User: Here is the target, an SCP2 domain-containing protein from Actinomycetes: MTTPVLSPEWMQTYGELWNNTEATRQGLKKLSMVIEYRLAEDESRAGQIQVVLGEVVRAGAPADGVKPEFVLTANTDTWQRLGLGELPAAKAMVTREVKFRGPMAVAMANLPSLEAAMKMMGQIDGTDWSV
And here is the starting minibinder: SDYDSDKEEFMRLFRKLVKALKNKDKTDEAKRIFEELERRFGENNEGLFEFLSAFFEDVQNMDDEFFEKALEYLERLVEELLA

Predicted structure:
Amino acid sequence: MTTPVLSPEWMQTYGELWNNTEATRQGLKKLSMVIEYRLAEDESRAGQIQVVLGEVVRAGAPADGVKPEFVLTANTDTWQRLGLGELPAAKAMVTREVKFRGPMAVAMANLPSLEAAMKMMGQIDGTDWSV
Amino acid sequence: SDYDSDKEEFMRLFRKLVKALKNKDKTDEAKRIFEELERRFGENNEGLFEFLSAFFEDVQNMDDEFFEKALEYLERLVEELLA
Repeated sequence: MTTPVLSPEWMQTYGELWNNTEATRQGLKKLSMVIEYRLAEDESRAGQIQVVLGEVVRAGAPADGVKPEFVLTANTDTWQRLGLGELPAAKAMVTREVKFRGPMAVAMANLPSLEAAMKMMGQIDGTDWSV
Repeated sequence: SDYDSDKEEFMRLFRKLVKALKNKDKTDEAKRIFEELERRFGENNEGLFEFLSAFFEDVQNMDDEFFEKALEYLERLVEELLA
């Protein structure tokens, strides 16, 4: 049984993993933000998490009327490479393999947590990477 | 090689830029160094300079704790990209 990447069910699993991962939950404990992930092949296929002091308190489809502070857009191959640890996130932003919208310096100040968040995408069993 | 010499010169200027950013009295110097880096190296490094431009616009408003970490990780990233 597979779950489409960035689907609401997939995002629920991602949020649970985030809350059990020290690098994200504790690493970002001073930050609250809404993060949105999009597929470059079809940007209507997007997932969103709301983080409050490092903890994901909502995960699913983008919520109506909520403007994310961070938006990351990449094709499925790039998301998969990030999840497998084959592509560092900061490098992906420099090469434009990830289109990044948001406070870049905040992302860089928290780079170990950002890298951990990307690798978590490769730790969700049964991910359907097709578009 | 010419590539190795260009890499060394880039890193020399880039480290001067980071040093100037850490001293908030040297904002004009940091701007001049960034413009020189972009002039000399920007044509074939568009993604990097777009990234650096966005970073430097944001970093001016950061709390000191986040500022120092952001600069530390930026310098390491640039060193790795040029390795």
Where do they meet?

Model: The binder's helices 3 and 4 and the loop between them cover a largely hydrophobic, helical patch of the target, including A90, M93, V94, M104, A105, M108 and A109. Target loops add K30, R96 and P103 at the edges. All structures and binding effects here are predicted, not measured.

User: What happens in the first trial, F55M with L77Y?

Model: The pair is predicted to weaken binding greatly. Binder F55, in helix 3, rests on target A105 and M108, and L77, in helix 4, on A90 and M108. The variant has no reliable pose, so its contacts are unknown.

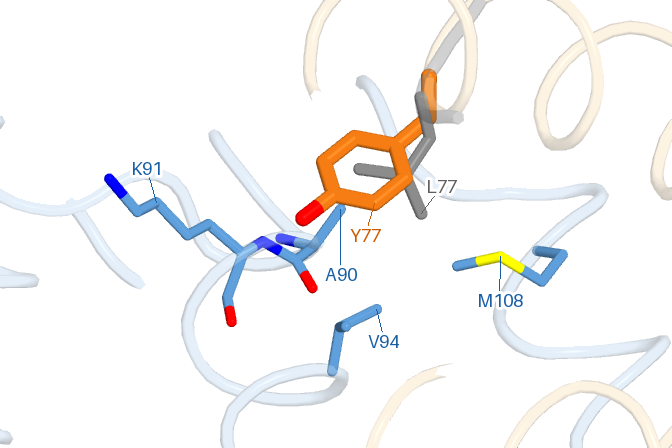
L77Y near target A90 and M108, with the old side chain gray, the new one orange and target residues blue. Throughout, dashed lines are the polar contacts of just the one model drawn; some don't hold up in repeat predictions, and the text doesn't count them.

User: And F51V with K69R?

Model: These are predicted to strengthen binding, and both carry forward. In helix 3, valine keeps phenylalanine's contacts with target M93, V94 and M104 but loses M108. In helix 4, lysine merely touched target A109, whereas arginine hydrogen-bonds to its backbone and to N110. Those bonds may help, though neither substitution is isolated.

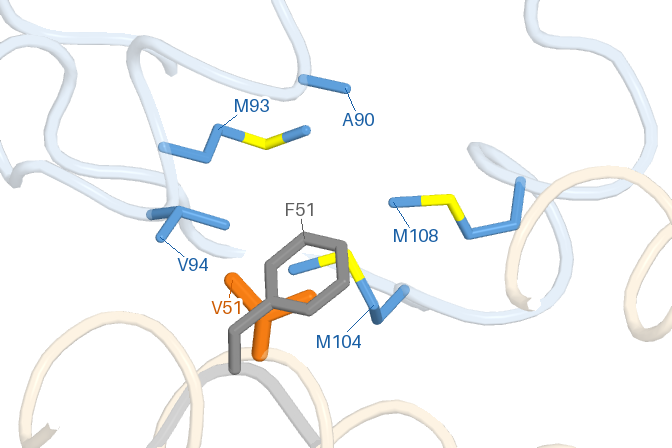
F51V beside target M93, V94, M104 and M108.

User: What about V51F with Y73R?

Model: They are predicted to destabilize the complex relative to the best design so far. F51 regains target M108, but binder A70 loses it. In helix 4, R73 keeps tyrosine's contacts with target M108 and P112 and hydrogen-bonds to the A109 backbone, but leaves L111. Both are dropped.

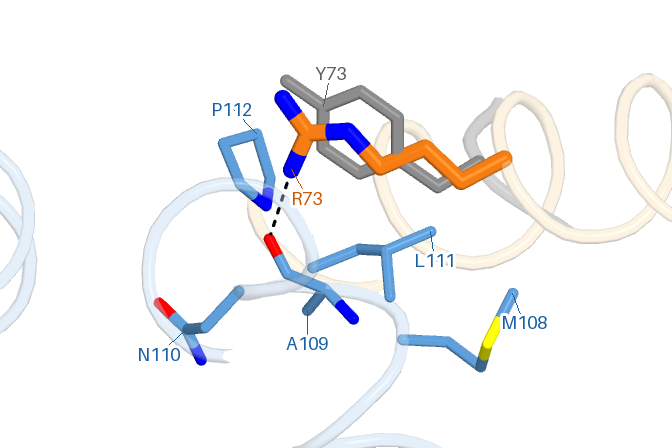
Y73R with target M108, A109, L111 and P112.

User: Suppose Y73R comes with F55Y?

Model: Binding is predicted to weaken sharply, with no dependable pose. Y73R allowed one in the previous trial, so suspicion falls on F55Y, whose hydroxyl may suit the nonpolar surface of target A105 and M108 poorly.

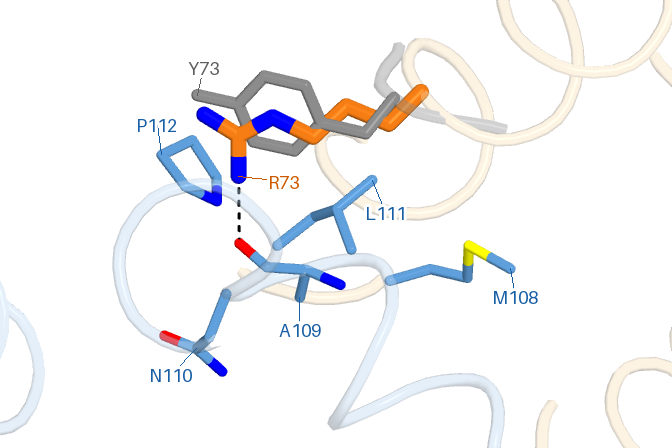
Y73R near target M108 through P112.

User: How do A70I and L77K fare?

Model: This helix 4 pair is predicted to destabilize the complex severely, and its placement is uncertain. Isoleucine may crowd target M108 and A109, where alanine fits, while lysine brings charge to leucine's hydrophobic spot on A90 and M108.

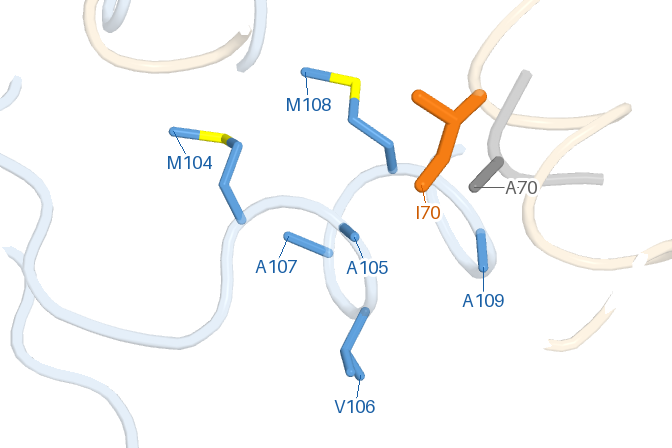
A70I laid onto the earlier design's pose, near target M108 and A109.

User: And A70Y with L81M?

Model: They are predicted to weaken binding greatly, leaving no trustworthy pose. L81, in helix 4, touches target V94. Position 70 may again lack room for a larger residue, although methionine could contribute.

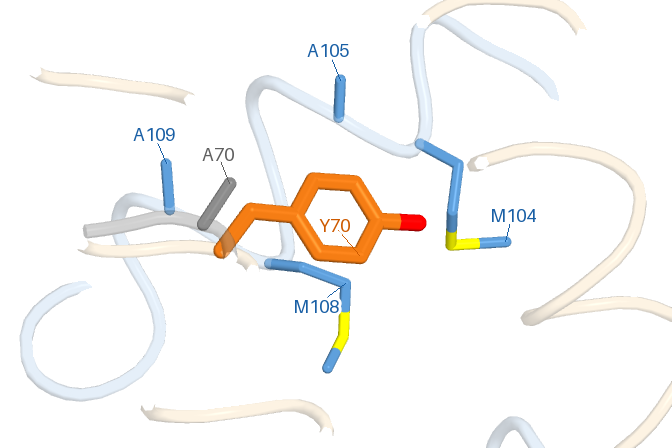
A70Y beside target M108 and A109.

User: What do E46W and M62W do?

Model: The tryptophans are predicted to destabilize the complex drastically, and no clear pose emerges. E46, in helix 3, loses the charge that paired with target R96. In the loop, a rigid ring may fit target A105 and V106 less well than flexible methionine.

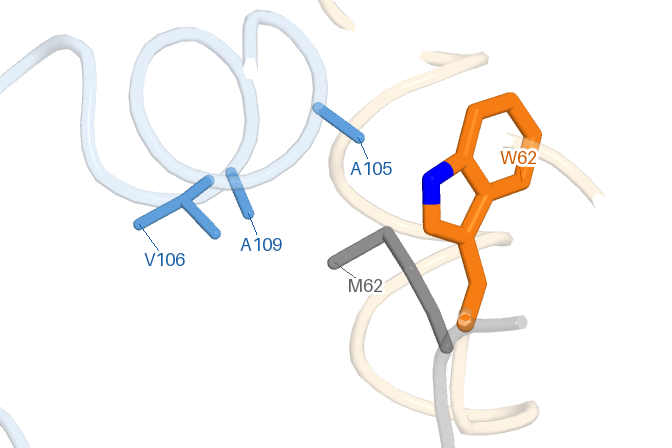
M62W near target A105, V106 and A109.

User: What about E50L with R69N?

Model: Binding is predicted to weaken steeply, without a settled pose. Leucine cannot form the salt bridge from E50, in helix 3, to target R96, and asparagine may be too short for arginine's hydrogen bonds to A109 and N110.

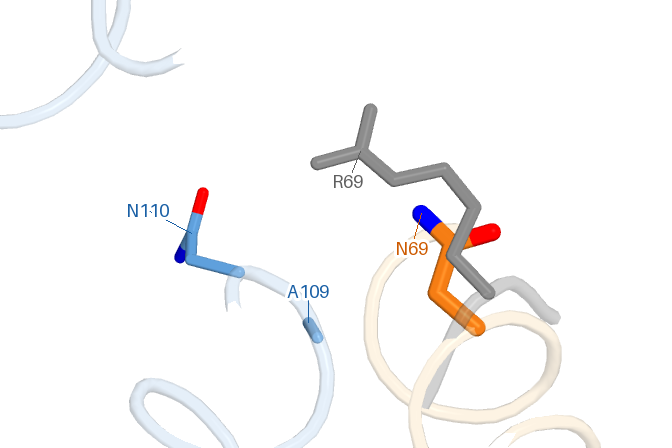
R69N beside target A109 and N110.

User: And E46D with Y73I?

Model: These are predicted to destabilize the complex greatly. D46 still pairs with target R96, and I73 touches M108, A109 and L111, but it loses P112, while binder R69 loses its bond to N110. Such modest changes don't fully explain the drop.

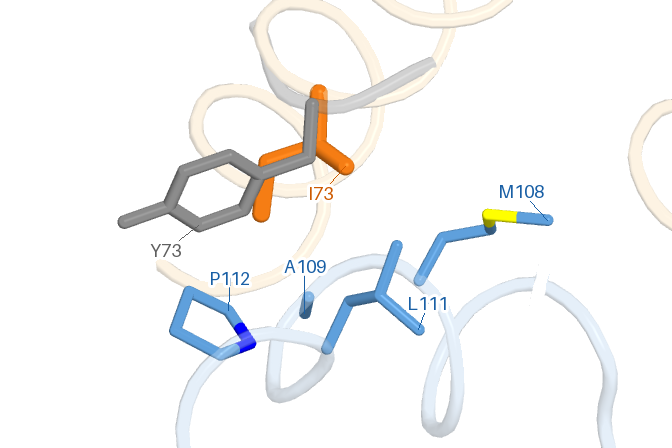
Y73I with target M108, A109, L111 and P112.

User: How about L48N and F55W?

Model: This helix 3 pair is predicted to weaken binding severely, and the pose becomes unreliable. Polar asparagine replaces a leucine lying against target V94, and tryptophan may be too bulky for phenylalanine's place on A105 and M108.

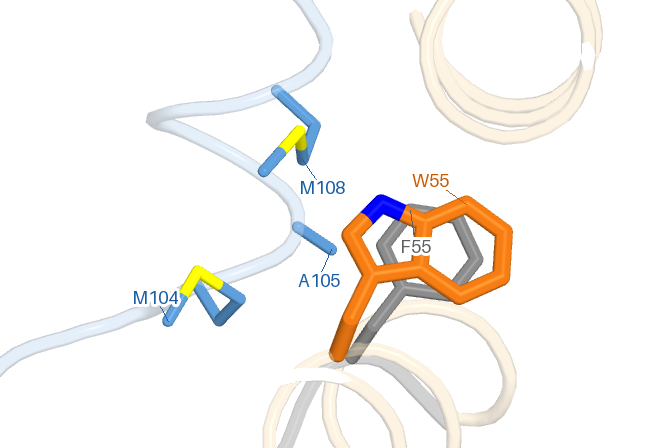
F55W laid onto the earlier design's pose, near target M104, A105 and M108.

User: What comes of E50D with L81I?

Model: Together they are predicted to stabilize the complex, giving a new best design so far. D50 keeps the salt bridge to target R96, I81 stays on V94, and binder R69 loses its bond to N110. The contacts don't account for the gain.

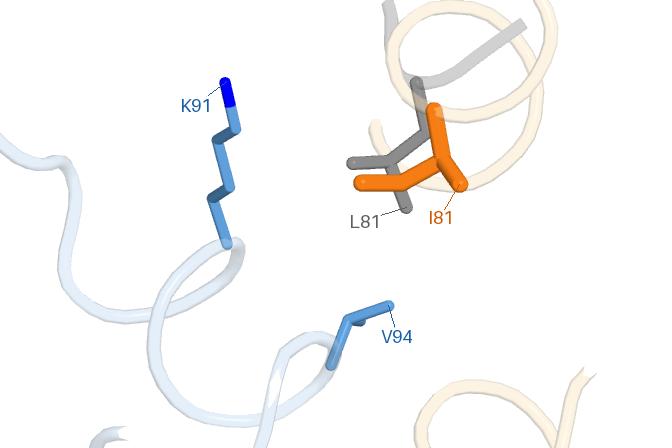
L81I beside target K91 and V94.

User: And D58Q with R69E?

Model: They are predicted to weaken binding drastically, with no credible pose. D58, in helix 3, touches target P103 and hydrogen-bonds to the M104 and A105 backbone; longer, neutral glutamine may fit there poorly. Glutamate cannot donate arginine's hydrogen bond to the A109 backbone.

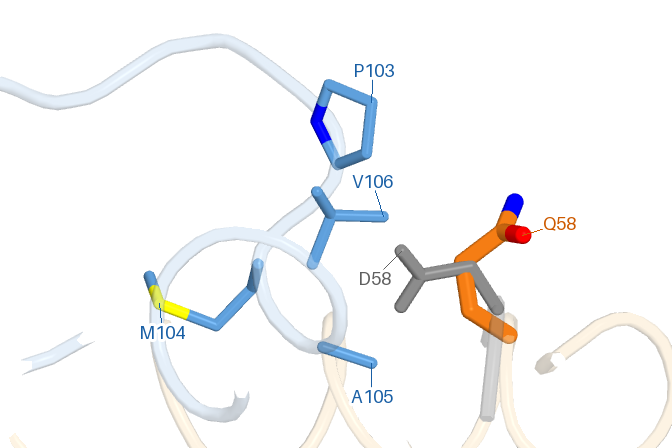
D58Q laid onto the earlier design's pose, near target P103, M104 and A105.

User: What about E46D with D50E?

Model: The swap is predicted to destabilize the complex, so it is dropped. E50 keeps the salt bridge to target R96, but D46 now only grazes that arginine, and binder V59, in the loop, loses target A105.

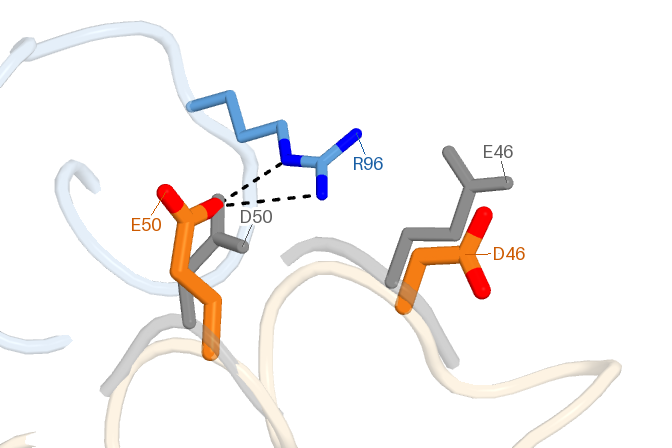
D50E and E46D around target R96.

User: And E46P with Y73S?

Model: Binding is predicted to strengthen, and both are kept. Proline gives up the salt bridge to target R96. Serine loses P112 but still touches M108 and L111 and adds a hydrogen bond to the M108 backbone, while binder R69 regains N110. A small polar residue may let helix 4 sit better, though proline's share is unknown.

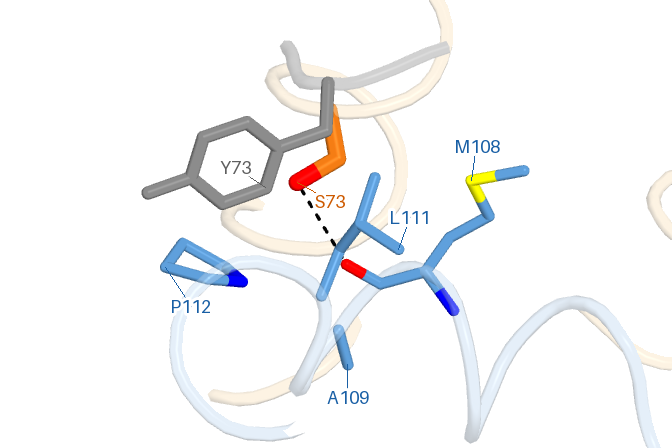
Y73S with target M108, A109, L111 and P112.

User: How do F14T and D58N fare?

Model: They are predicted to destabilize the complex greatly, leaving the pose unresolved. F14, in helix 1, has no lasting target contact, so threonine might disturb the binder's own fold. Asparagine removes the charge beside the target's M104 and A105 backbone.

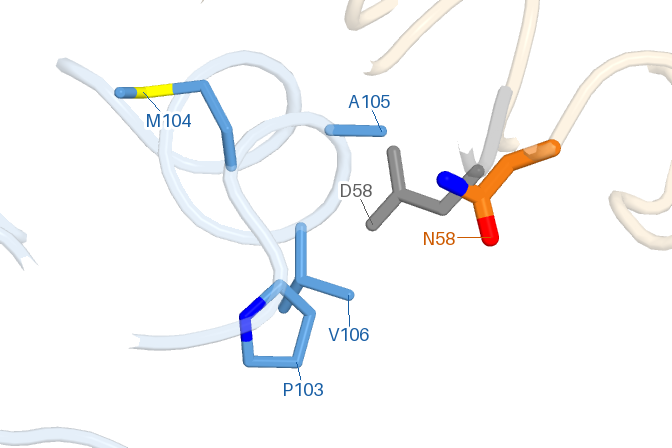
D58N near target P103, M104 and A105.

User: And L48Y with D50E?

Model: This pair is predicted to weaken binding sharply, with no firm pose. E50 has paired with target R96 in other designs, so tyrosine's bulk against V94 is the likelier problem.

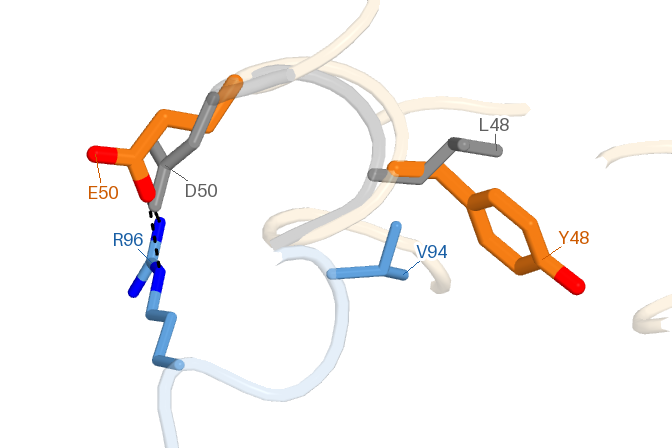
L48Y and D50E beside target V94 and R96.

User: What about F10V with D58N?

Model: These are predicted to destabilize the complex severely. Position 10, in helix 1, stays off the target. N58 loses aspartate's backbone hydrogen bonds and only brushes target P103 and M104. Those backbone NH groups probably favor a negative charge, though F10V could also affect the fold.

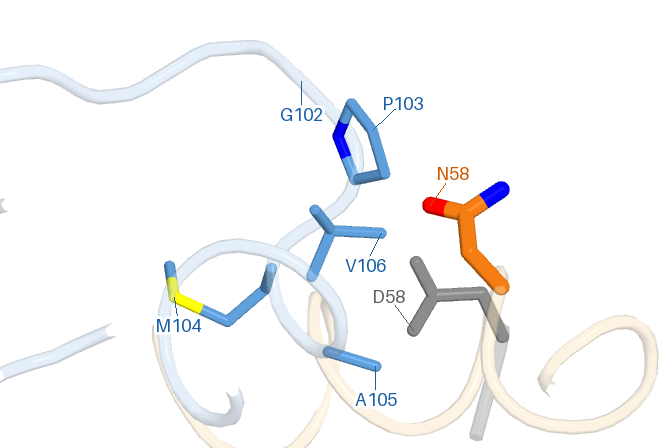
D58N with target G102 through V106.

User: And D50N with E65P?

Model: Binding is predicted to weaken greatly. The salt bridges from D50 to target R96 and from E65, in helix 4, to target K30 both vanish, and neither replacement holds a contact. Proline may also distort the helix.

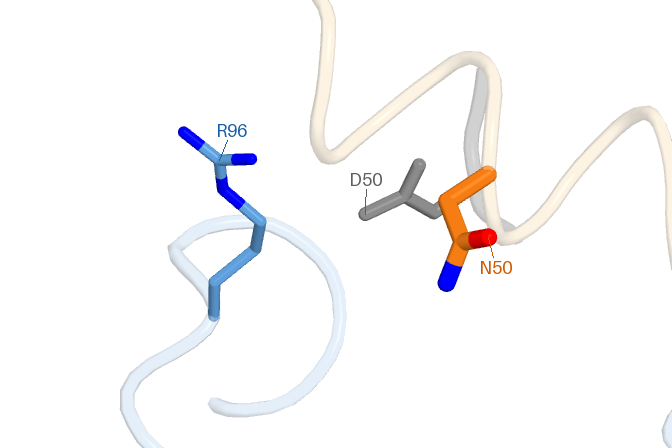
D50N beside target R96.

User: Which design is best overall?

Model: The one carrying E46P, E50D, F51V, K69R, Y73S and L81I, which is predicted to bind far more strongly than the start, with a confidently modelled interface: SDYDSDKEEFMRLFRKLVKALKNKDKTDEAKRIFEELERRFGENNPGLFDVLSAFFEDVQNMDDEFFERALESLERLVEEILA

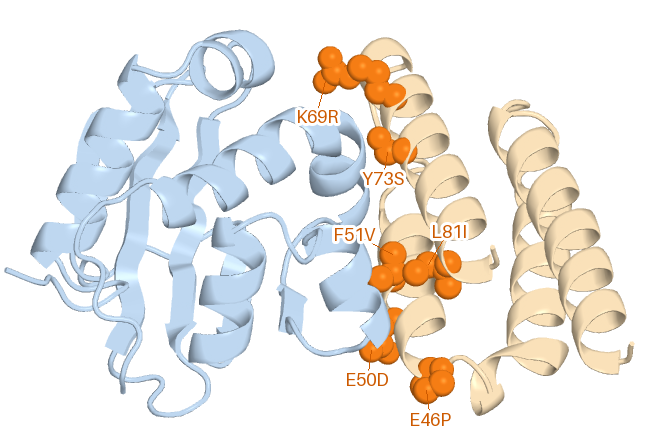
The final complex, with the target pale blue, the binder pale orange and side chains that differ from the start as orange spheres.

User: What does this target want from a binder?

Model: The predictions favor a hydrophobic center of well-matched sizes: binder L48, V51, L77 and I81 around target V94, F55 on M104, A105 and M108, M62 on A105 and V106, and small A70 against M108 and A109.

Around it, they favor acids and hydrogen-bond donors. Binder D58 meets the target's M104 and A105 backbone, D50 pairs with R96, and E65 with K30. Long R69 reaches A109 and N110, and small S73 bonds to the M108 backbone. The acid at binder position 46 appears dispensable.

Because substitutions come in pairs, individual lessons remain inferences. Still, the predictions argue against extra bulk at binder positions 48, 55, 62 and 70, polar or charged groups in the hydrophobic center, losing the acids at 50, 58 and 65, and shortening R69 or reversing its charge.